# Binder side chains on a Fis family regulator

The binder covers a mostly helical surface of a Fis family transcriptional regulator from Paraburkholderia, where leucine and methionine side chains lie among charged ones and an acidic loop borders the site. The binder is a 66-residue miniprotein that meets this surface mainly with helices 1 and 4.

Target sequence: MLDPYNIGVCAELEIIAGMPVSKKTVSSRKAVQSRQSKRLFLPLARENAEKVVLRCRMALESIRRGDGDRTAADLMASTLLLTTFLTEAGHGLLPMSLLEETERMLFDTLNTGVQTGVWVFAEPLIRSLMTVVNEHDRQLRETRLRVVIEASARLDRYIDRQKAGAA

Starting binder sequence: MSDYEKLDFDVARLLGDIYKKNPGKKLNKLIEEKLKSGNPKFREQYERIKKKYGKKLQDLLDRFDS

Computed backbone of the complex, before any changes:
């Protein structure tokens, strides 16, 4: 998983995860590695965090208006899981009970959507997801990139375990 | 709630459904096309947001589209 938001907006996550070490001379390679390592101690660039959050808000608004679909629902699930993982890593302000209840409501809704084609979100779930998106916005602005990459990798492993169970 | 958070909410209300149907398309293009279509409700909403935020709206759209 190189784009946890599944919309191609977080190039920073893909670049750092996929950067080949052997493209440069030894001296130049050390300088490049040093600069990339220093970026890991800073949050995502503001414009990249802003793109992610605005796309989340647009998806949630579509859901709120009754125009939700699988893609929007999947984006909400990824956002919720990343928020939860970052909170478990010590970078969250929301109670874990709120996140756990939101997860239960969301996955019930996803199961119904998959079985019926109906992607209707109950108002308590929409309200909780608005709170989650606001928290995720704060997390992306304030949390070091290294921690975000680790949470993204954790999400990828979670998704892989779900797919393996289906086989 | 910061002014930028309020702007994000207003943009999401304006463009959320349109962007859902046109993922990856530039927001400036979506606005241009919708204004050309002559939808008066969209024009009213867009002009209200433009008046409220001024240059901040255009800066957000440009950053998203970059």

Everything said here about binding, structures and outcomes alike, comes from computed models rather than measurements. Each round makes replacements in the current lead, the best binder so far, and is judged against it.

## Helix 1 and helix 4

Q: What does Leu15Phe do in the binder's helix 1?

A: It scores far below the starting design. Leu15 only grazes the target's Met58, and with phenylalanine the binder cannot be placed reliably. So slight a contact does not explain the loss, though leucine may help support the binder's own fold.

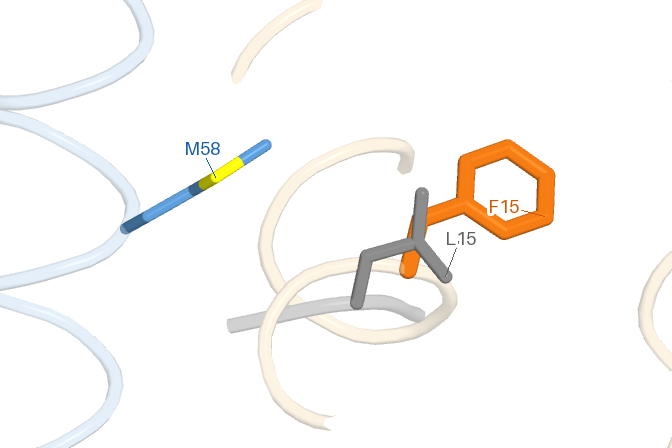
Leu15Phe near the target's Met58, with the old side chain gray, the new one orange and target residues blue. These views use one predicted model apiece and draw its polar contacts as dashes; some don't hold up in repeat predictions, and the text doesn't count them.

Q: How does Asp17Glu, in the same helix, fare?

A: The replacement is predicted to be deleterious. Asp17 forms a salt bridge with the target's Arg65 while lying against its similarly charged Asp67. Glutamate keeps the charge, yet leaves the binding arrangement uncertain. Its extra methylene may put that charge in a poorer spot between the two.

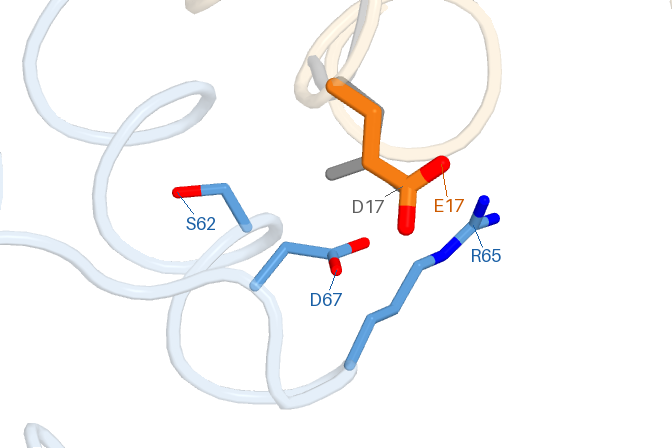
Asp17Glu with the target's Ser62, Arg65 and Asp67.

Q: What follows from Phe64Tyr in helix 4?

A: This variant scores below the current lead. Phe64 rests against the target's Lys51, Leu54, Arg55 and Met58. Tyrosine keeps these partners except Arg55, suggesting that the added hydroxyl disturbs the way the ring sits.

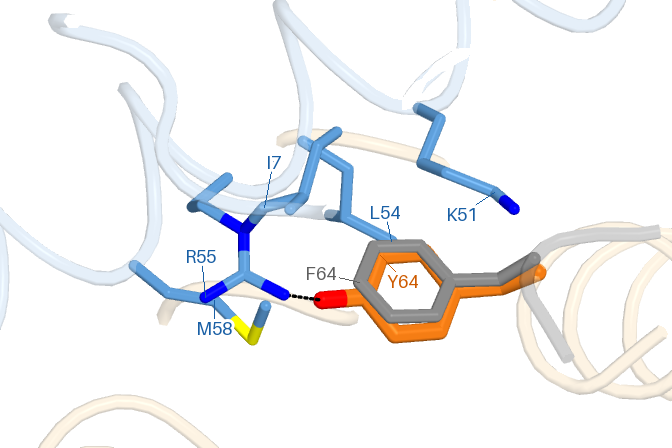
Phe64Tyr among the target's Lys51, Leu54, Arg55 and Met58.

## Helix 3

Q: What is the effect of the charge reversal Glu44Lys?

A: It is predicted to be beneficial, and the variant becomes the current lead. Neither side chain makes a lasting contact with the target, so the contacts offer no explanation. An effect on the binder's own helices or overall charge is possible.

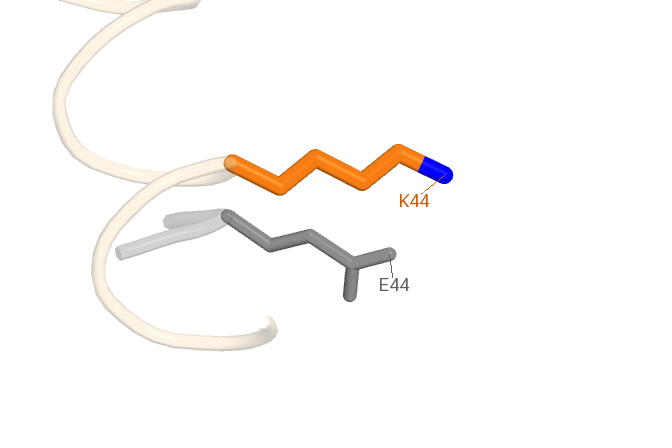
Glu44Lys, with no target residue close enough to be drawn.

## Around the target's Met58

Q: How do Tyr19Phe in helix 1 and Arg63Asn in helix 4 perform together?

A: The pair scores far below the current lead. Tyr19 lies against the target's Met58, while Arg63 touches its Glu47 and forms a salt bridge with its Glu50, despite the nearby positive Arg46. The variant, lacking a hydroxyl and a positive charge, has no dependable placement. Losing the salt bridge is a plausible cause, but neither replacement is tested alone.

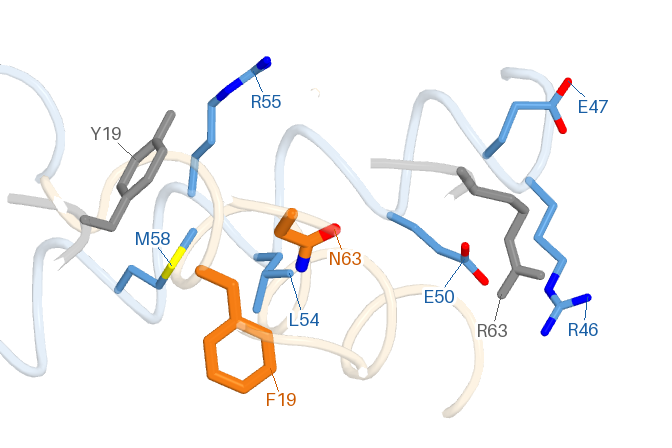
Tyr19Phe and Arg63Asn laid onto the earlier pose, near the target's Glu47, Glu50, Arg55 and Met58.

Q: What happens with Asp17Gln?

A: It scores below the current lead. Glutamine removes the repulsion from the target's Asp67 and still touches Arg65, but a hydrogen bond takes the place of the salt bridge. Taken with the glutamate result, this suggests that the position favors a side chain both short and negative.

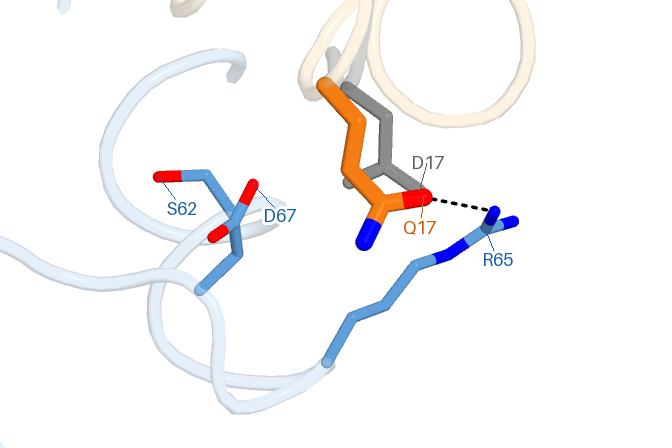
Asp17Gln with the target's Ser62, Arg65 and Asp67.

Q: How does the binder respond to Leu15Met?

A: The change is predicted to be strongly deleterious. Leucine's faint contact with the target's Met58 gives way to a complex that cannot be modelled with confidence. Methionine and phenylalanine are both hydrophobic, so leucine's particular branched shape may be what matters.

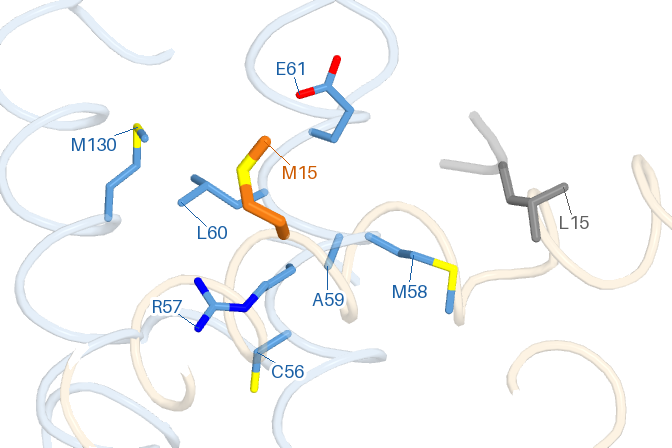
Leu15Met laid onto the earlier pose, with the target's Arg57, Met58 and Glu61 among the residues drawn.

## Helix 4 and the binder's tail

Q: What does Phe64Ala do?

A: The variant falls far below the current lead in score. Alanine's methyl group cannot span the surface that the ring covers on the target's Lys51, Leu54, Arg55 and Met58, and no trustworthy arrangement emerges. The ring probably serves as a nonpolar anchor.

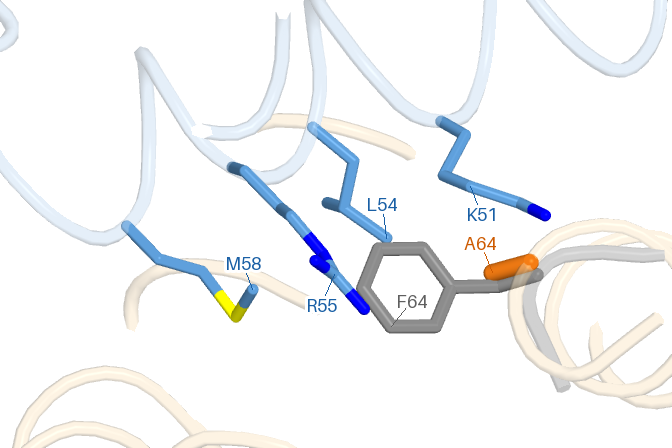
Phe64Ala with the target's Lys51, Leu54, Arg55 and Met58.

Q: And Ser66Tyr, at the binder's C-terminus?

A: A large deleterious effect is predicted. Ser66 makes a backbone hydrogen bond with the target's Lys51, whereas the tyrosine variant has no well-defined position on the target. A backbone bond could in principle survive the swap, so the bulky ring may instead be crowding the tail.

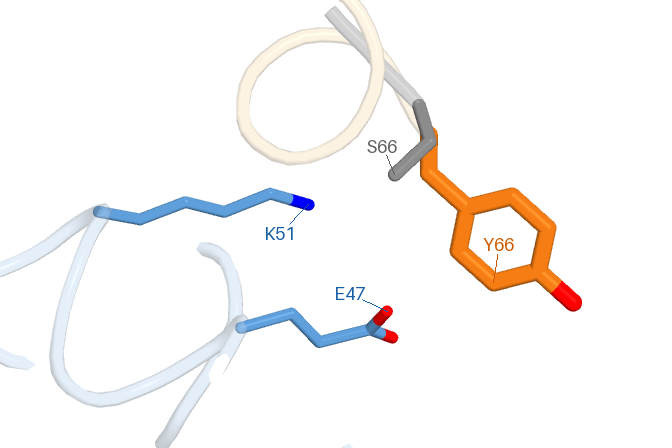
Ser66Tyr near the target's Glu47 and Lys51.

## Along helix 1

Q: What comes of combining Phe9Leu with Leu15Glu?

A: The combination scores far below the current lead. Phe9 lies against the target's Arg57 and Met130, Leu15 brushes its Met58, and the variant's placement is unresolved. Shrinking the ring could cost contact area, but position 15 has already proved sensitive, and the two effects cannot be separated.

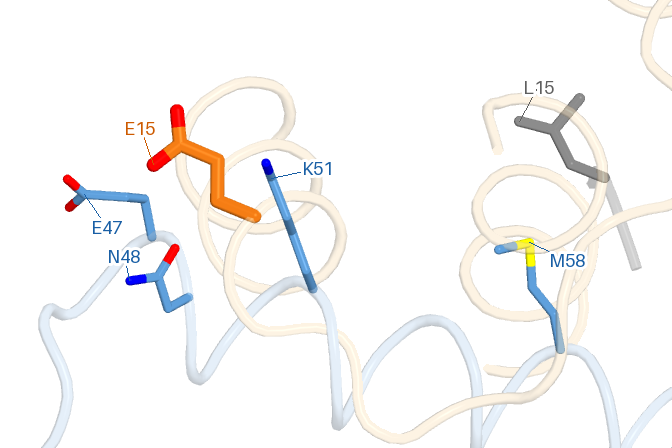
Leu15Glu laid onto the earlier pose, with the target's Glu47, Asn48, Lys51 and Met58.

Q: How do Glu5Pro and Phe9Ser fare as a pair?

A: They are predicted to be strongly deleterious. Removing Glu5 should relieve repulsion from the target's Asp137, but proline can disrupt a helix, and serine gives up the ring that meets the target's Arg57 and Met130. Either could explain why the model finds no convincing fit.

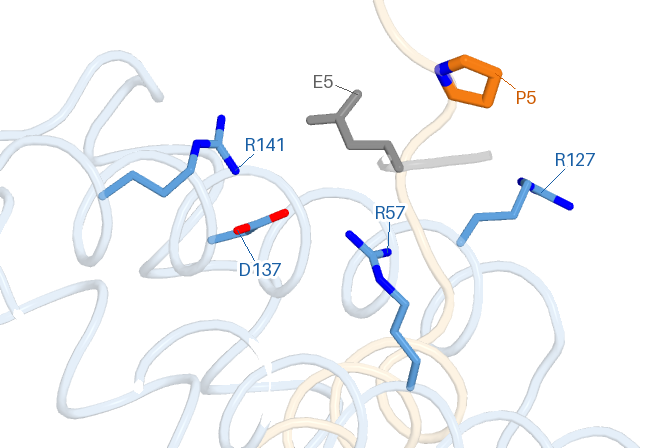
Glu5Pro laid onto the earlier pose, near the target's Arg57, Asp137 and Arg141.

Q: What is the result of Phe9Trp with Gly16Ser?

A: This variant scores far above the current lead and takes its place, retaining Lys44. Trp9 keeps phenylalanine's contacts with the target's Arg57 and Met130, extends to Leu60, Glu61 and Val133, and forms a hydrogen bond with Asn134. Indole suits such a mixed surface, offering a broad nonpolar face and an NH donor.

Gly16 only skims the target's Met58 and Ser62, whereas Ser16 nestles against Met58 and Glu61 and hydrogen-bonds to Arg65. Both replacements plausibly help, but neither is tested alone.

Elsewhere, the binder's Glu5 escapes the target's Asp137 and meets Asn134, and the binder's Arg63 settles against Glu50. The binder's Arg13 loses a backbone hydrogen bond with Arg65, and its Lys20 fits less snugly against Asp69 while keeping their salt bridge.

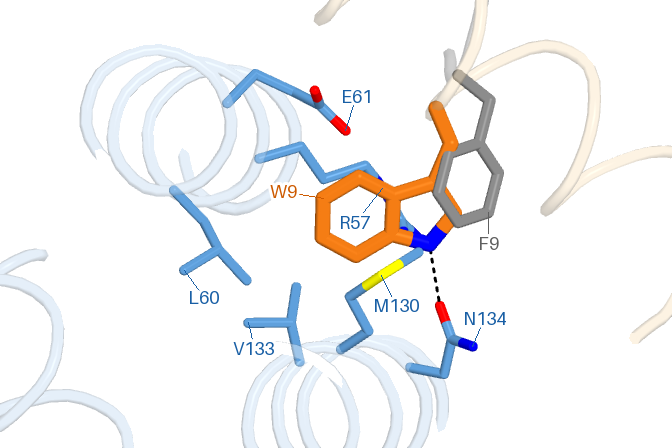
Phe9Trp with the target's Arg57, Leu60, Glu61, Met130, Val133 and Asn134.

Q: What do Glu5Leu and Val11Tyr do together?

A: They score far below the new lead. Position 5 still touches the target's Asn134 and position 11 its Leu54, so the contacts do not account for the drop. Leucine may be ill suited to a polar neighbor, or tyrosine too bulky for valine's space.

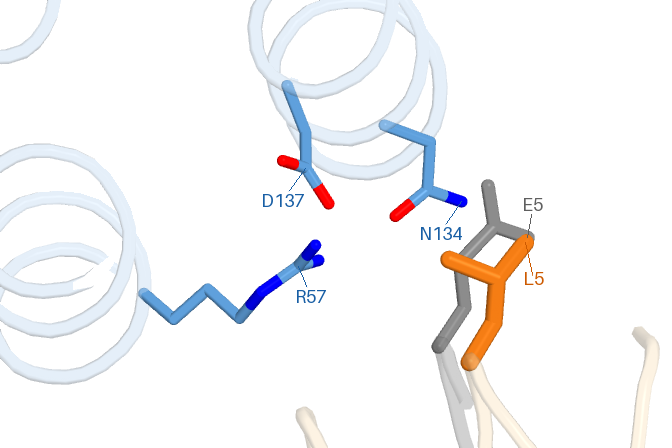
Glu5Leu near the target's Arg57, Asn134 and Asp137.

## The target's acidic loop

Q: How does Lys20Ile in helix 1 fare alongside Leu27Phe in helix 2?

A: The prediction for the pair is deleterious. Lys20 hydrogen-bonds to the backbone of the target's Asp67 and forms a salt bridge with Asp69. Isoleucine can do neither, and merely brushes the target's Ser62 and Arg65.

Phe27 turns a marginal contact with the target's Leu54 into fuller contact with Leu54 and Met58. However, the binder's Phe64 trades Lys51 and Arg55 for Glu50, and its Arg63 loosens against Glu50. The added nonpolar contact apparently fails to offset these losses, though each replacement's share is unknown.

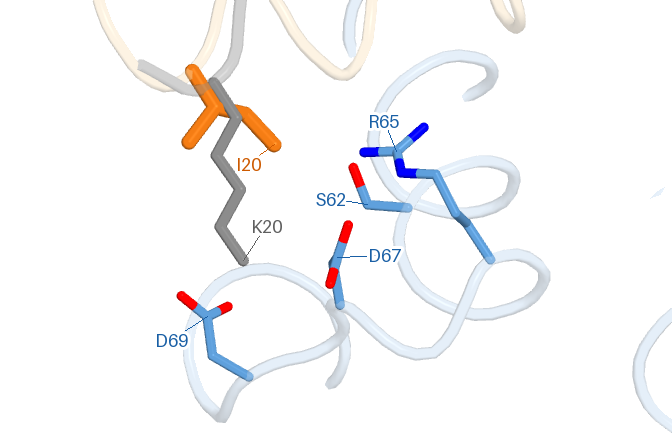
Lys20Ile with the target's Ser62, Arg65, Asp67 and Asp69.

## The nonpolar contacts of helices 1 and 4

Q: What follows from Leu15Lys with Phe64Ile?

A: The variant scores far below the current lead, and its position on the target is uncertain. Lysine brings a charge to where leucine grazes the target's Met58. Isoleucine is hydrophobic but lacks the flat ring that covers the target's Lys51, Leu54, Arg55 and Met58. Earlier single replacements suggest that either change could be costly.

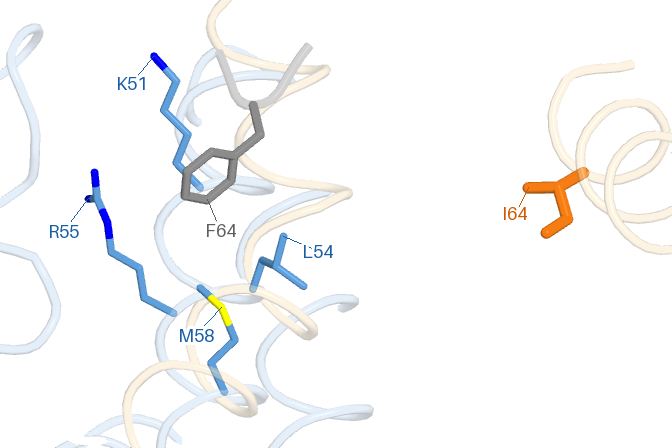
Phe64Ile laid onto the earlier pose, with the target's Lys51, Leu54, Arg55 and Met58.

Q: How do Glu5Val and Leu15Asn compare with the current lead?

A: Together they are predicted to be strongly deleterious. Glu5 touches the target's Asn134 and Leu15 just reaches its Met58, but the variant yields no reliable complex. Valine and asparagine both favor helices less than the residues they replace, so a weakened helix 1 is one possible reading.

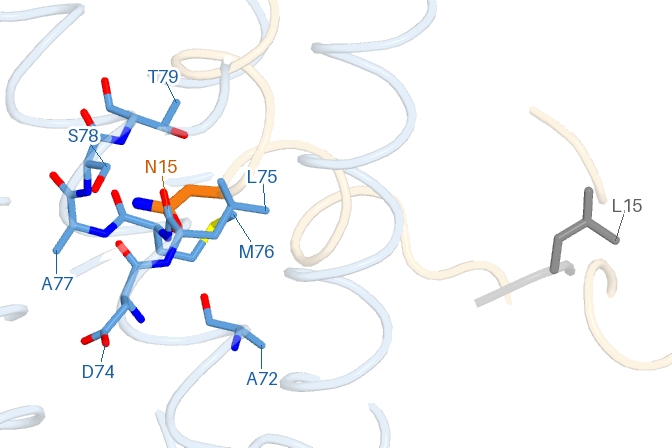
Leu15Asn laid onto the earlier pose, with the target's Leu75, Met76 and Ala77 among the residues drawn.

Q: What does Trp9Glu do?

A: It scores far below the current lead. Tryptophan lies across the target's Arg57, Leu60, Glu61, Met130 and Val133 and bonds to Asn134; with glutamate, the binder has no settled placement. A carboxylate might pair with Arg57, but would face nonpolar side chains and the negative Glu61. This single change supports a major role for the ring.

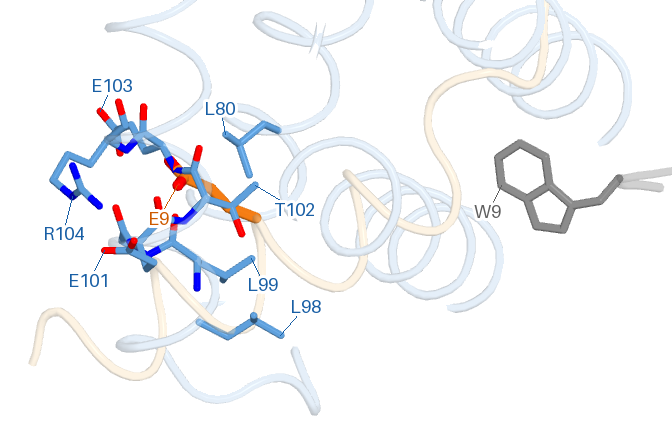
Trp9Glu laid onto the earlier pose, with the target's Leu80, Leu98 and Glu101 among the residues drawn.

Q: What happens with Phe64Trp?

A: The effect is predicted to be severely deleterious. Phenylalanine fits against the target's Lys51, Leu54, Arg55 and Met58, but the larger indole leaves the complex poorly defined. Since tyrosine and alanine also lose ground, this site seems to select for size and shape as well as nonpolar character.

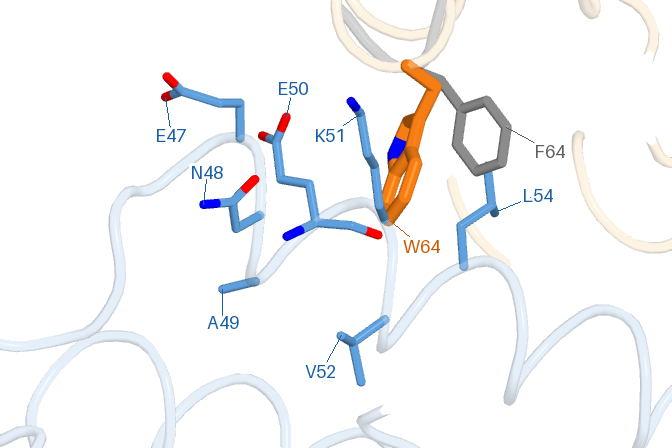
Phe64Trp laid onto the earlier pose, near the target's Glu50, Lys51 and Leu54.

## What this target wants from a binder

The best design carries Phe9Trp, Gly16Ser and Glu44Lys. It scores far above the start, and its interface is predicted with confidence.

Final binder sequence: MSDYEKLDWDVARLLSDIYKKNPGKKLNKLIEEKLKSGNPKFRKQYERIKKKYGKKLQDLLDRFDS

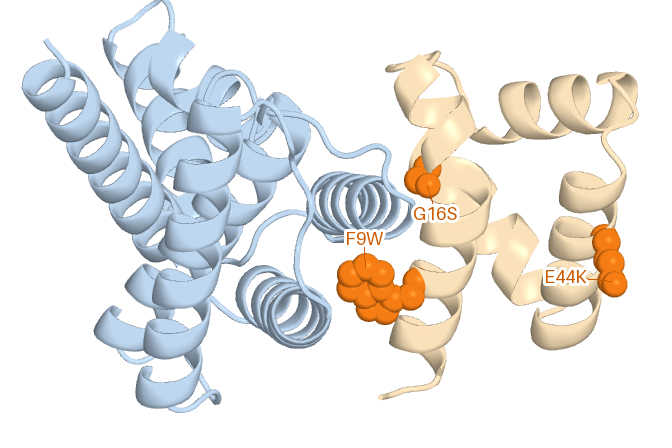
The whole final complex, with the target pale blue, the binder pale orange and side chains that differ from the start as orange spheres.

The predictions favor two aromatic anchors on the binder: tryptophan at 9, reaching from the target's Arg57 and Leu60 to Met130 and Asn134, and phenylalanine at 64, over its Lys51, Leu54, Arg55 and Met58. Between them, the binder's Val11, Ala12, Ser16 and Tyr19 cover the target's Leu54 and Met58, with the small, polar Ser16 also bonding to Arg65.

Around this core, the models favor complementary charges. The binder's Asp17 pairs with the target's Arg65, and its Arg13, Lys20 and Arg63 with Glu61, Asp69 and Glu50 respectively, although only Asp17 is tested alone. Leu15 and Lys44 are also favored, for reasons their contacts do not reveal.

The predictions argue against replacing Leu15, lengthening or neutralizing Asp17, putting an acid at position 9, shrinking or enlarging Phe64, and placing a bulky ring at position 66. Paired replacements also advise caution about nonpolar side chains at positions 5 and 20.